Mutating a nanobody against a YecA family protein

The target is a YecA family protein from a Gammaproteobacteria bacterium, possibly a single domain of it.

Target sequence: MKRQRYGDYHCSQRGFILQDTLSFNHHELEQKLHAADAEGGASEAQGLLAGIICAGGKSEPALWLAHLLGENTLSAAANEISEQLTSLHTDILRQFNDDAFGFNLILPDDDTPLSARTEALSQWCGGFLYGLALGGIREDAEMPANVSEVMKDFYEISHARFAYETTDDADEAAYMEIAEYVRMSVLLLHEELQPLSTSTRLQ

Starting nanobody, numbered sequentially along the chain: QVQLQESGGGLVQAGGSLRLSCVASGRLSSISSRVWFRQAPGKERKFVAAILGPLTDYAESVKGRFTISRDNAKNTVHLQMNSLKPEDTAVYYCHSRDLLVSKDYWGKGTQVTVSS

In silico complex, binder last:
Amino acid sequence: MKRQRYGDYHCSQRGFILQDTLSFNHHELEQKLHAADAEGGASEAQGLLAGIICAGGKSEPALWLAHLLGENTLSAAANEISEQLTSLHTDILRQFNDDAFGFNLILPDDDTPLSARTEALSQWCGGFLYGLALGGIREDAEMPANVSEVMKDFYEISHARFAYETTDDADEAAYMEIAEYVRMSVLLLHEELQPLSTSTRLQ
Amino acid sequence: QVQLQESGGGLVQAGGSLRLSCVASGRLSSISSRVWFRQAPGKERKFVAAILGPLTDYAESVKGRFTISRDNAKNTVHLQMNSLKPEDTAVYYCHSRDLLVSKDYWGKGTQVTVSS
Repeated sequence: MKRQRYGDYHCSQRGFILQDTLSFNHHELEQKLHAADAEGGASEAQGLLAGIICAGGKSEPALWLAHLLGENTLSAAANEISEQLTSLHTDILRQFNDDAFGFNLILPDDDTPLSARTEALSQWCGGFLYGLALGGIREDAEMPANVSEVMKDFYEISHARFAYETTDDADEAAYMEIAEYVRMSVLLLHEELQPLSTSTRLQ
Repeated sequence: QVQLQESGGGLVQAGGSLRLSCVASGRLSSISSRVWFRQAPGKERKFVAAILGPLTDYAESVKGRFTISRDNAKNTVHLQMNSLKPEDTAVYYCHSRDLLVSKDYWGKGTQVTVSS
């Protein structure tokens, strides 16, 4: 998973429009959310938007912006971040429909302490579950078994806390694998929940 | 096939301590949750504590008294139970969910009885 350089592929690989999605850097988005006095961070915001989309909700931007930004929707900082959050929402939709399964979680970079990375991953999962609820899928809804299992896993991750003391290579590897599990599970949920929103029940 | 075996249960006076262990016989993936549940007679099974990679969680009723830990070399998880109360009396079950293969495993349980 290690990359040598960014940018080397940009000029000759036009199919890599994903360059714009990588502009959603965790650090930059976190700073802008903080400047707007948002309650949550970048990871939680992406999780929320992903959950809304997976639930089949084409929620109005005003609604989910209000949830993310709270009472400060009129500030200059809020106006700036609102455009980025709207672009992020559109980009998540594009990633979910990408034939190459190109969805990536917005998480702190690898040199960030493990405690902060695990907290961000937990917040991502909590945001996602809340986004599902805003999009109309509650925890008590009847779901296919594989969907219910993923939702329970996300719930457990969202409530867990960093259990340090002796952080080692095994803990680093586990974090990376849990993050990959979350990423693939979101894609699975998107696939499974699309039929429910357009439902064969109406045949 | 993974099998989970609990040990360490027994009878203890209120205020005492017990240490439960759960050994997995077989291979769990590196991202397998290790969870303790408990079930008092006639009651629903309730969450006690969990560990998954660098993450832990505790039921509110046991925070500060119980500690979950793991020994990956021995494929074992422990539950150190301090300041035990009669309401901690239950059968304690070890559970593991292997996230990579989406499989759940349960132990047979070990009885913990706390007398006043």

All structures and changes in binding described here are computed, not measured.

The first mutant has tyrosine in place of Ser30, a residue in the nanobody's CDR1 loop that hydrogen bonds to the target's Glu177. The predicted result is a large loss of binding, and the model no longer places the nanobody reliably. Tyrosine keeps a hydroxyl but carries it on a long, rigid ring, which is probably too bulky here. The starting sequence remains the working design.

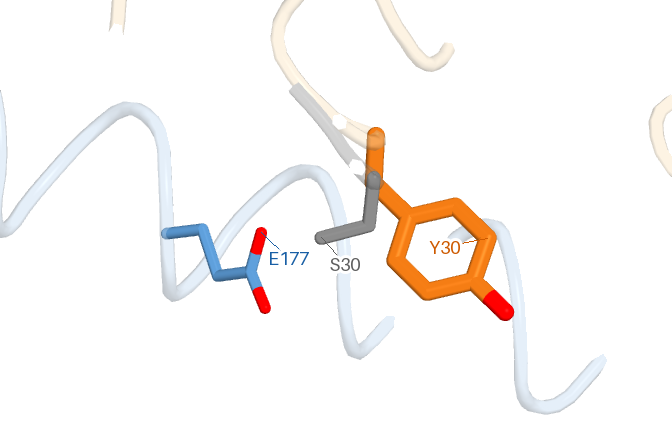
Tyrosine in place of Ser30 near the target's Glu177, with the old side chain gray, the new one orange and target residues blue. Throughout, dashed lines are the polar contacts of just the one model drawn; the discussion ignores those that don't recur across predictions.

Next comes alanine in place of Leu55, which sits in CDR2 against the target's Thr118, Ala160 and Arg161. Predicted affinity goes sharply down, and no dependable binding geometry emerges. A lone methyl group presumably leaves empty much of the hydrophobic space that leucine fills.

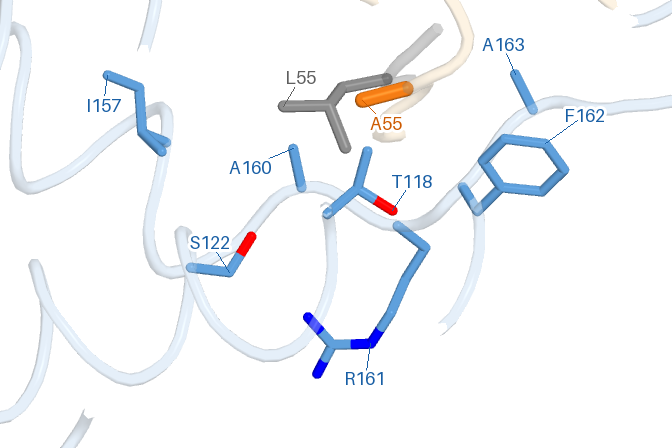
Alanine in place of Leu55, laid onto the working design's pose, with target residues including Thr118, Ala160 and Arg161.

In CDR3, alanine goes in place of Arg97, which forms salt bridges with the target's Glu149 and Asp153 and also rests against the latter. The predicted outcome is a large loss of affinity, with the complex left uncertain. Alanine offers this acidic patch neither a charge nor a hydrogen-bonding side chain, which is the likely cost.

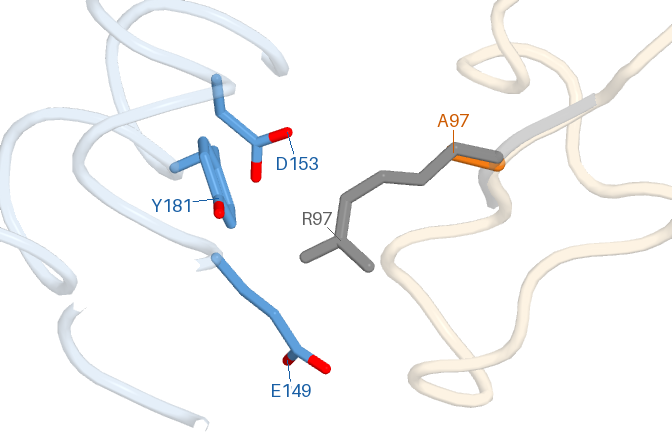
Alanine in place of Arg97, laid onto the working design's pose, with the target's Glu149, Asp153 and Tyr181.

Lysine in place of Arg97 changes the same salt-bridging residue while keeping its positive charge. This mutation is predicted to impair binding, though less severely than alanine, and the model is again unsure of the arrangement. Charge alone seems insufficient. Arginine's flat guanidinium group reaches farther and donates hydrogen bonds in more directions than lysine's amine.

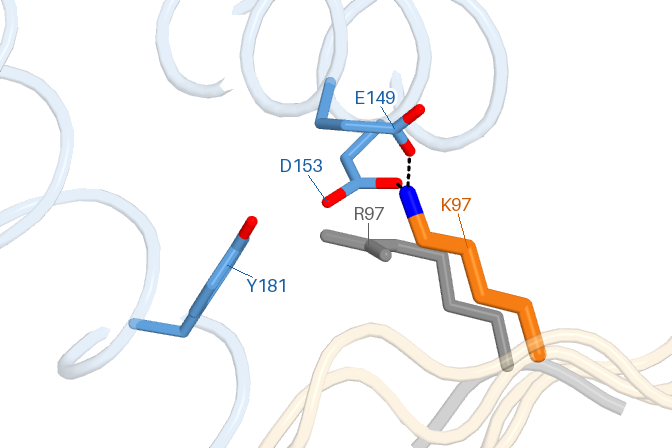
Lysine in place of Arg97, with the target's Glu149, Asp153 and Tyr181.

Farther along CDR3, asparagine goes in place of Ser102, which only grazes the target's Glu149. With this mutation, recognition of the target is expected to deteriorate greatly, and the nanobody finds no trustworthy position. So faint a contact hardly explains the result. The larger side chain may crowd the loop or alter its shape.

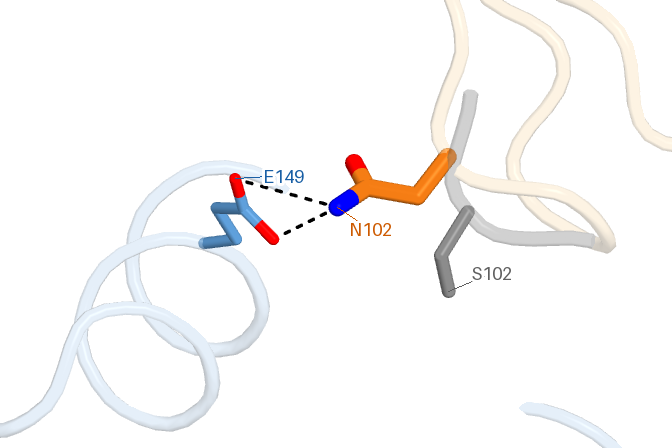
Asparagine in place of Ser102, with the target's Glu149.

Asparagine in place of Arg97 returns to the partner of the target's Glu149 and Asp153, this time with a short, neutral amide. The computed verdict on binding is a loss, milder than with alanine. Asn97 hydrogen bonds to Asp153, but the salt bridges are gone. A polar contact apparently makes up only part of what arginine supplies, and arginine stays in the working design.

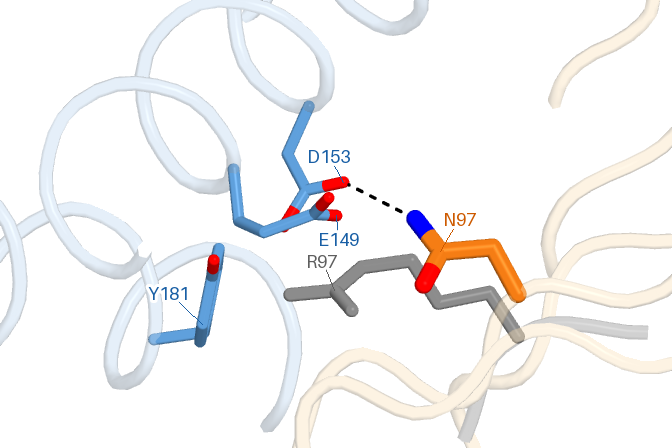
Asparagine in place of Arg97, with the target's Glu149, Asp153 and Tyr181.

Back in CDR1, histidine goes in place of Ile31, which lies against Glu177 and Ile178 on a target helix. Modelled affinity falls steeply, and the docking becomes unreliable. A flat, polar ring is probably a poor substitute for a branched hydrocarbon nestled beside another isoleucine.

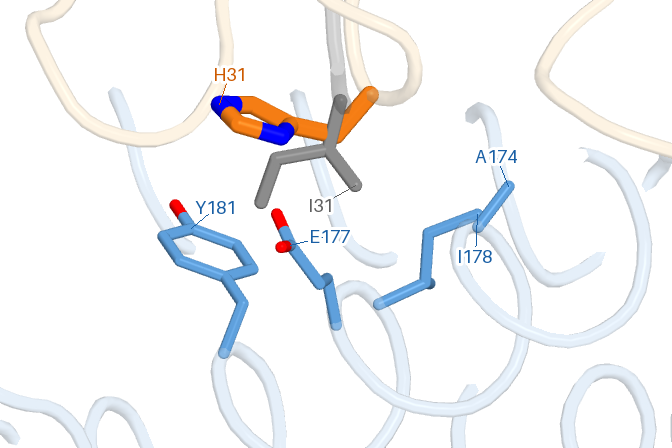
Histidine in place of Ile31, with the target's Ala174, Glu177, Ile178 and Tyr181.

Lysine in place of Ile31 brings a positive charge to that same contact with the target's Glu177 and Ile178. The prediction is a large loss of affinity, with no settled complex. Although lysine could in principle pair with the glutamate, both mutants suggest that nonpolar packing matters more here. A nearby acid does not guarantee that a base will help.

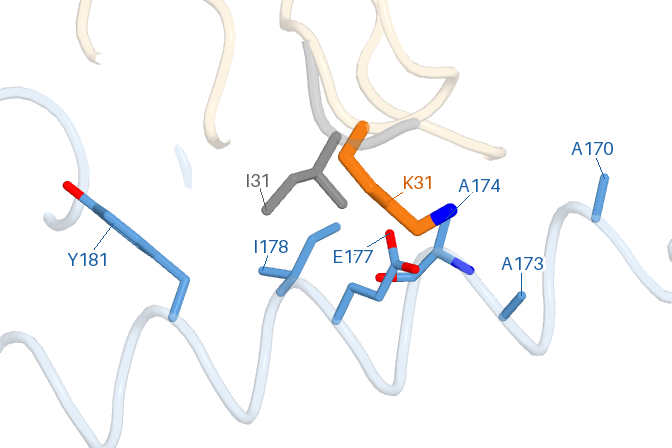
Lysine in place of Ile31, laid onto the working design's pose, with target residues including Glu177, Ile178 and Tyr181.

Glycine in place of Ser102 removes the CDR3 side chain that brushes the target's Glu149. Once introduced, it improves predicted binding, and this mutant becomes the working design. Gly102 has the same marginal contact, so no new interaction accounts for the gain. Taken with the asparagine mutant, the result suggests that the loop benefits from less bulk or from glycine's freer backbone.

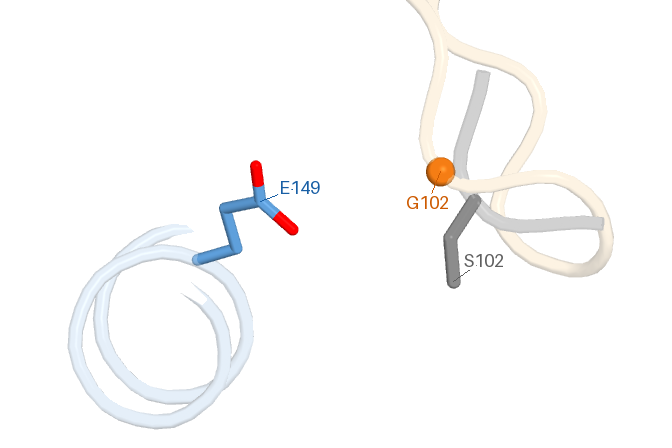
Glycine in place of Ser102, with the target's Glu149.

On this background, phenylalanine goes in place of Leu55, the CDR2 residue lying against the target's Thr118, Ala160 and Arg161. Recognition of the target is expected to improve, and the mutation joins Gly102 in the working design. The ring keeps Thr118 and Ala160, gives up Arg161, and reaches Leu121, Ile157 and Ile178. The nanobody's neighboring Pro54 also picks up the target's Tyr175. The order of alanine, leucine and phenylalanine points to a hydrophobic pocket that leucine only partly fills.

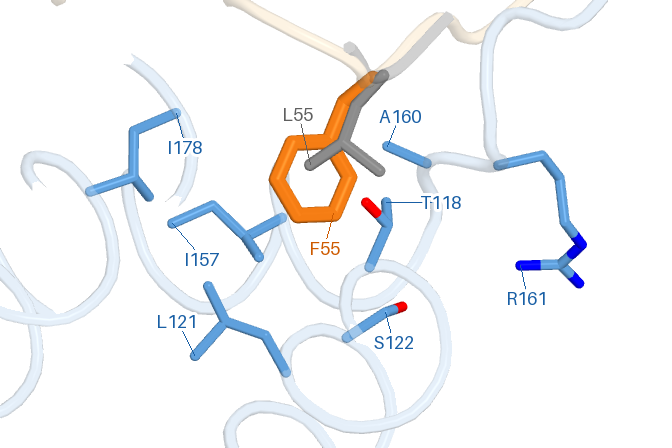
Phenylalanine in place of Leu55, with target residues including Thr118, Leu121, Ile157, Ala160 and Ile178.

The next mutant has aspartate in place of Leu99, a CDR3 residue packed against the target's Asp153 and Tyr181. The model calls this a large loss of binding and cannot position the nanobody with confidence. Aspartate likely gives up nonpolar contact with the tyrosine while bringing a negative charge close to another.

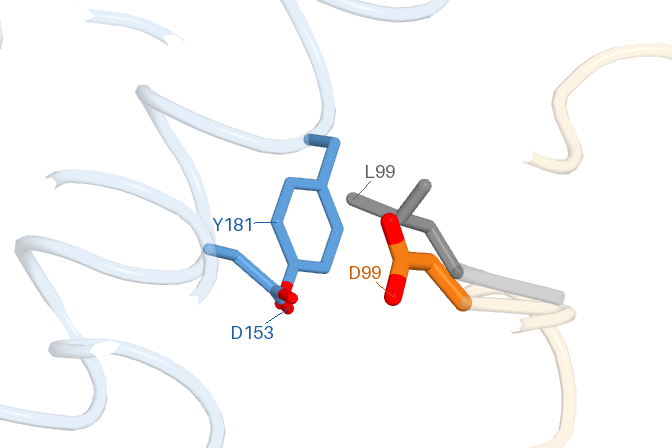
Aspartate in place of Leu99, laid onto the working design's pose, with the target's Asp153 and Tyr181.

Glutamate in place of Leu99 presents a longer acid to the target's Asp153 and Tyr181. Predicted affinity is far down, and the binding mode is again unresolved. The extra methylene evidently cannot stand in for leucine's nonpolar tip, and the possible repulsion remains.

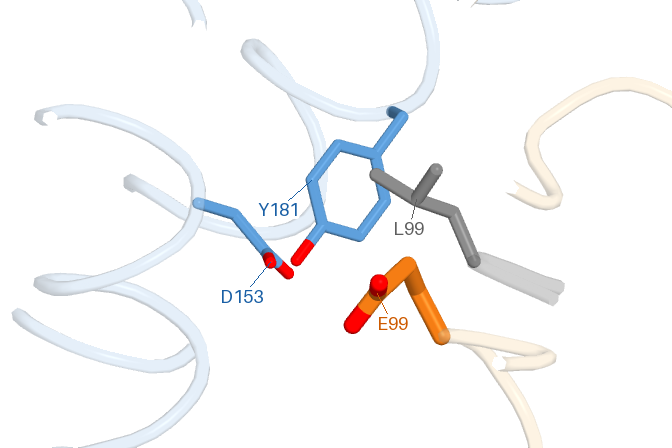
Glutamate in place of Leu99, with the target's Asp153 and Tyr181.

Alanine in place of Ser30 takes away the CDR1 hydroxyl that bonds to the target's Glu177. The predicted outcome is essentially no change in affinity, and the working design keeps serine. Ala30 makes only a glancing contact with the glutamate, so the hydrogen bond seems to be worth little, perhaps because water can replace it. This supports size as the trouble with tyrosine.

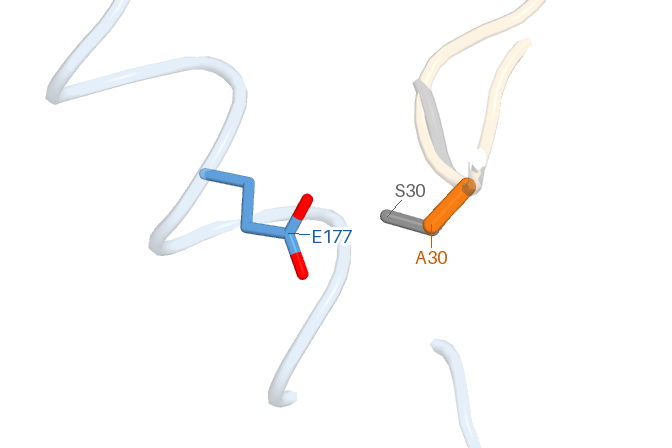
Alanine in place of Ser30, with the target's Glu177.

In CDR2, isoleucine goes in place of Gly53, which lightly touches the target's Asp171 and Ala174. It is predicted to impair binding severely, leaving no credible placement. There may be no room for a branched side chain so near the target helix, or the turn leading into the nanobody's Pro54 may need glycine's backbone angles.

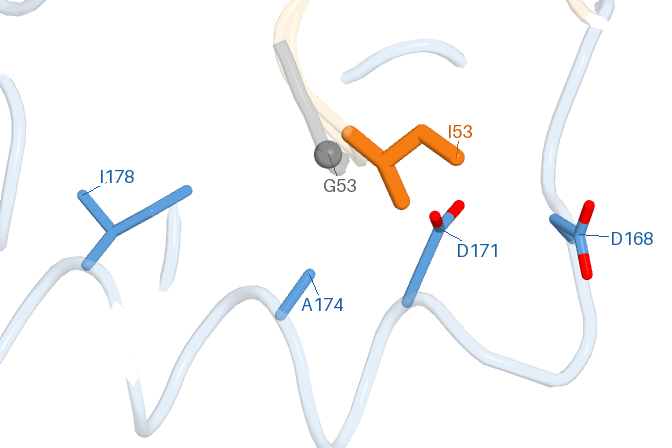
Isoleucine in place of Gly53, laid onto the working design's pose, with the target's Asp168, Asp171, Ala174 and Ile178.

Valine in place of Leu99 keeps a hydrocarbon at the contact with the target's Asp153 and Tyr181, but shortens it. With this mutation, recognition is expected to deteriorate greatly, and the modelled complex is doubtful. Since valine is uncharged, repulsion cannot explain every loss at this position. Leucine's reach and shape appear to matter along with its hydrophobicity.

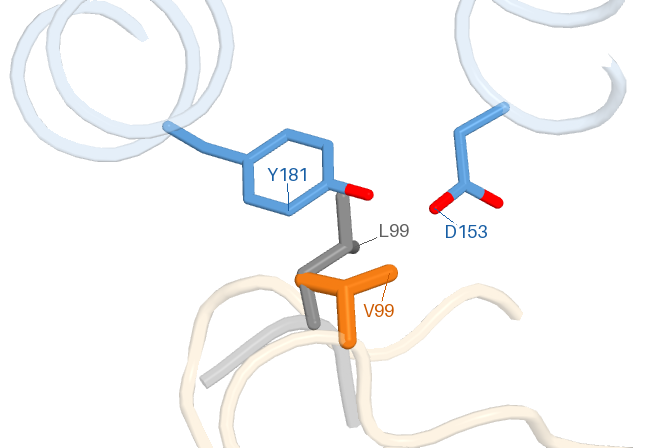
Valine in place of Leu99, with the target's Asp153 and Tyr181.

Arginine goes in place of Ser33, a CDR1 residue with no consistent contact with the target. The computed verdict on binding is a gain, and the working design takes on the mutation. Arg33 lies against the target's Glu156 and forms a salt bridge with it. The long side chain probably helps by reaching an acid that serine cannot, with no existing contact at this position to sacrifice.

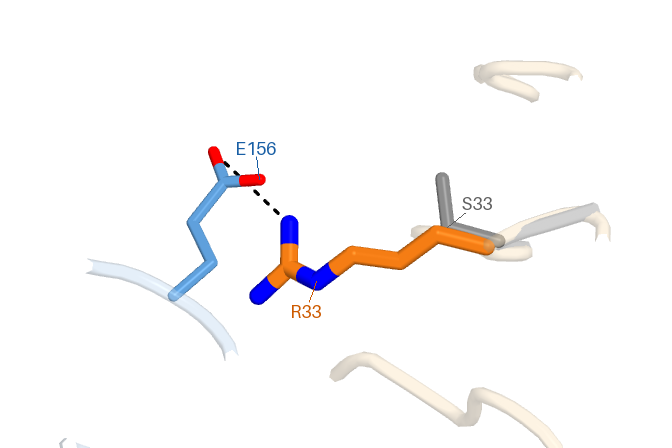
Arginine in place of Ser33, with the target's Glu156.

Alanine in place of Ile51 trims a CDR2 residue that just skims the target's Thr166. Predicted affinity stays about level, so isoleucine is retained. Ala51 has no lasting contact with the target, which suggests that the original touch contributes little.

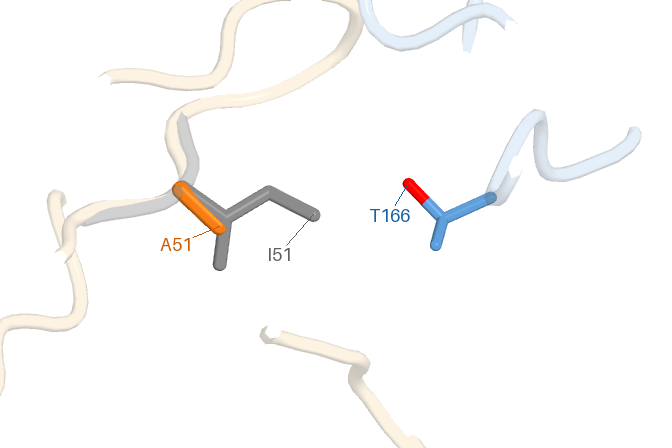
Alanine in place of Ile51, with the target's Thr166.

The best design overall carries arginine in place of Ser33, phenylalanine in place of Leu55 and glycine in place of Ser102. It is predicted to bind far better than the starting nanobody, and its interface is modelled with confidence.

Final sequence: QVQLQESGGGLVQAGGSLRLSCVASGRLSSISRRVWFRQAPGKERKFVAAILGPFTDYAESVKGRFTISRDNAKNTVHLQMNSLKPEDTAVYYCHSRDLLVGKDYWGKGTQVTVSS

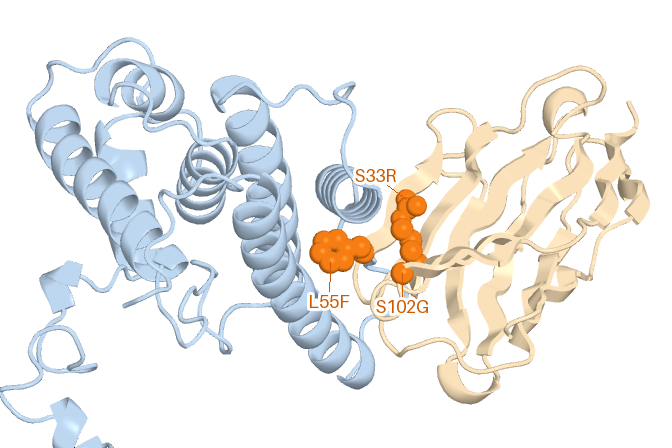
The whole final complex, with the target pale blue, the nanobody pale orange and the side chains that differ from the start as orange spheres.

The predictions favor a binder that fills this target's hydrophobic pocket and meets the acids beside it with arginine. Nanobody position 55 does best with a large aromatic ring among the target's Thr118, Leu121, Ile157, Ala160 and Ile178. Ile31 against the target's Ile178 and Leu99 against its Tyr181 supply further nonpolar packing. Arg33 pairs with the target's Glu156, and Arg97 with its Asp153, although the earlier bridge to Glu149 is absent from the final model.

Other contacts are present but untested by mutation. The nanobody's Leu52 rests on the target's Ile178, and its Pro54 on Leu114, Phe162, Asp171 and Tyr175. The backbones of Pro54 and Thr56 hydrogen bond to those of the target's Ala163 and Arg161, respectively, while the framework's Arg70 forms a salt bridge with the target's Asp171.

Elsewhere on the nanobody, the predictions favor small residues: glycine at 53 and 102, and serine or alanine at 30. Position 51 tolerates either isoleucine or alanine. They argue against adding bulk at 30, 53 or 102, shrinking 55, putting polar residues at 31, using acids or a shorter hydrocarbon at 99, and replacing Arg97, even with lysine.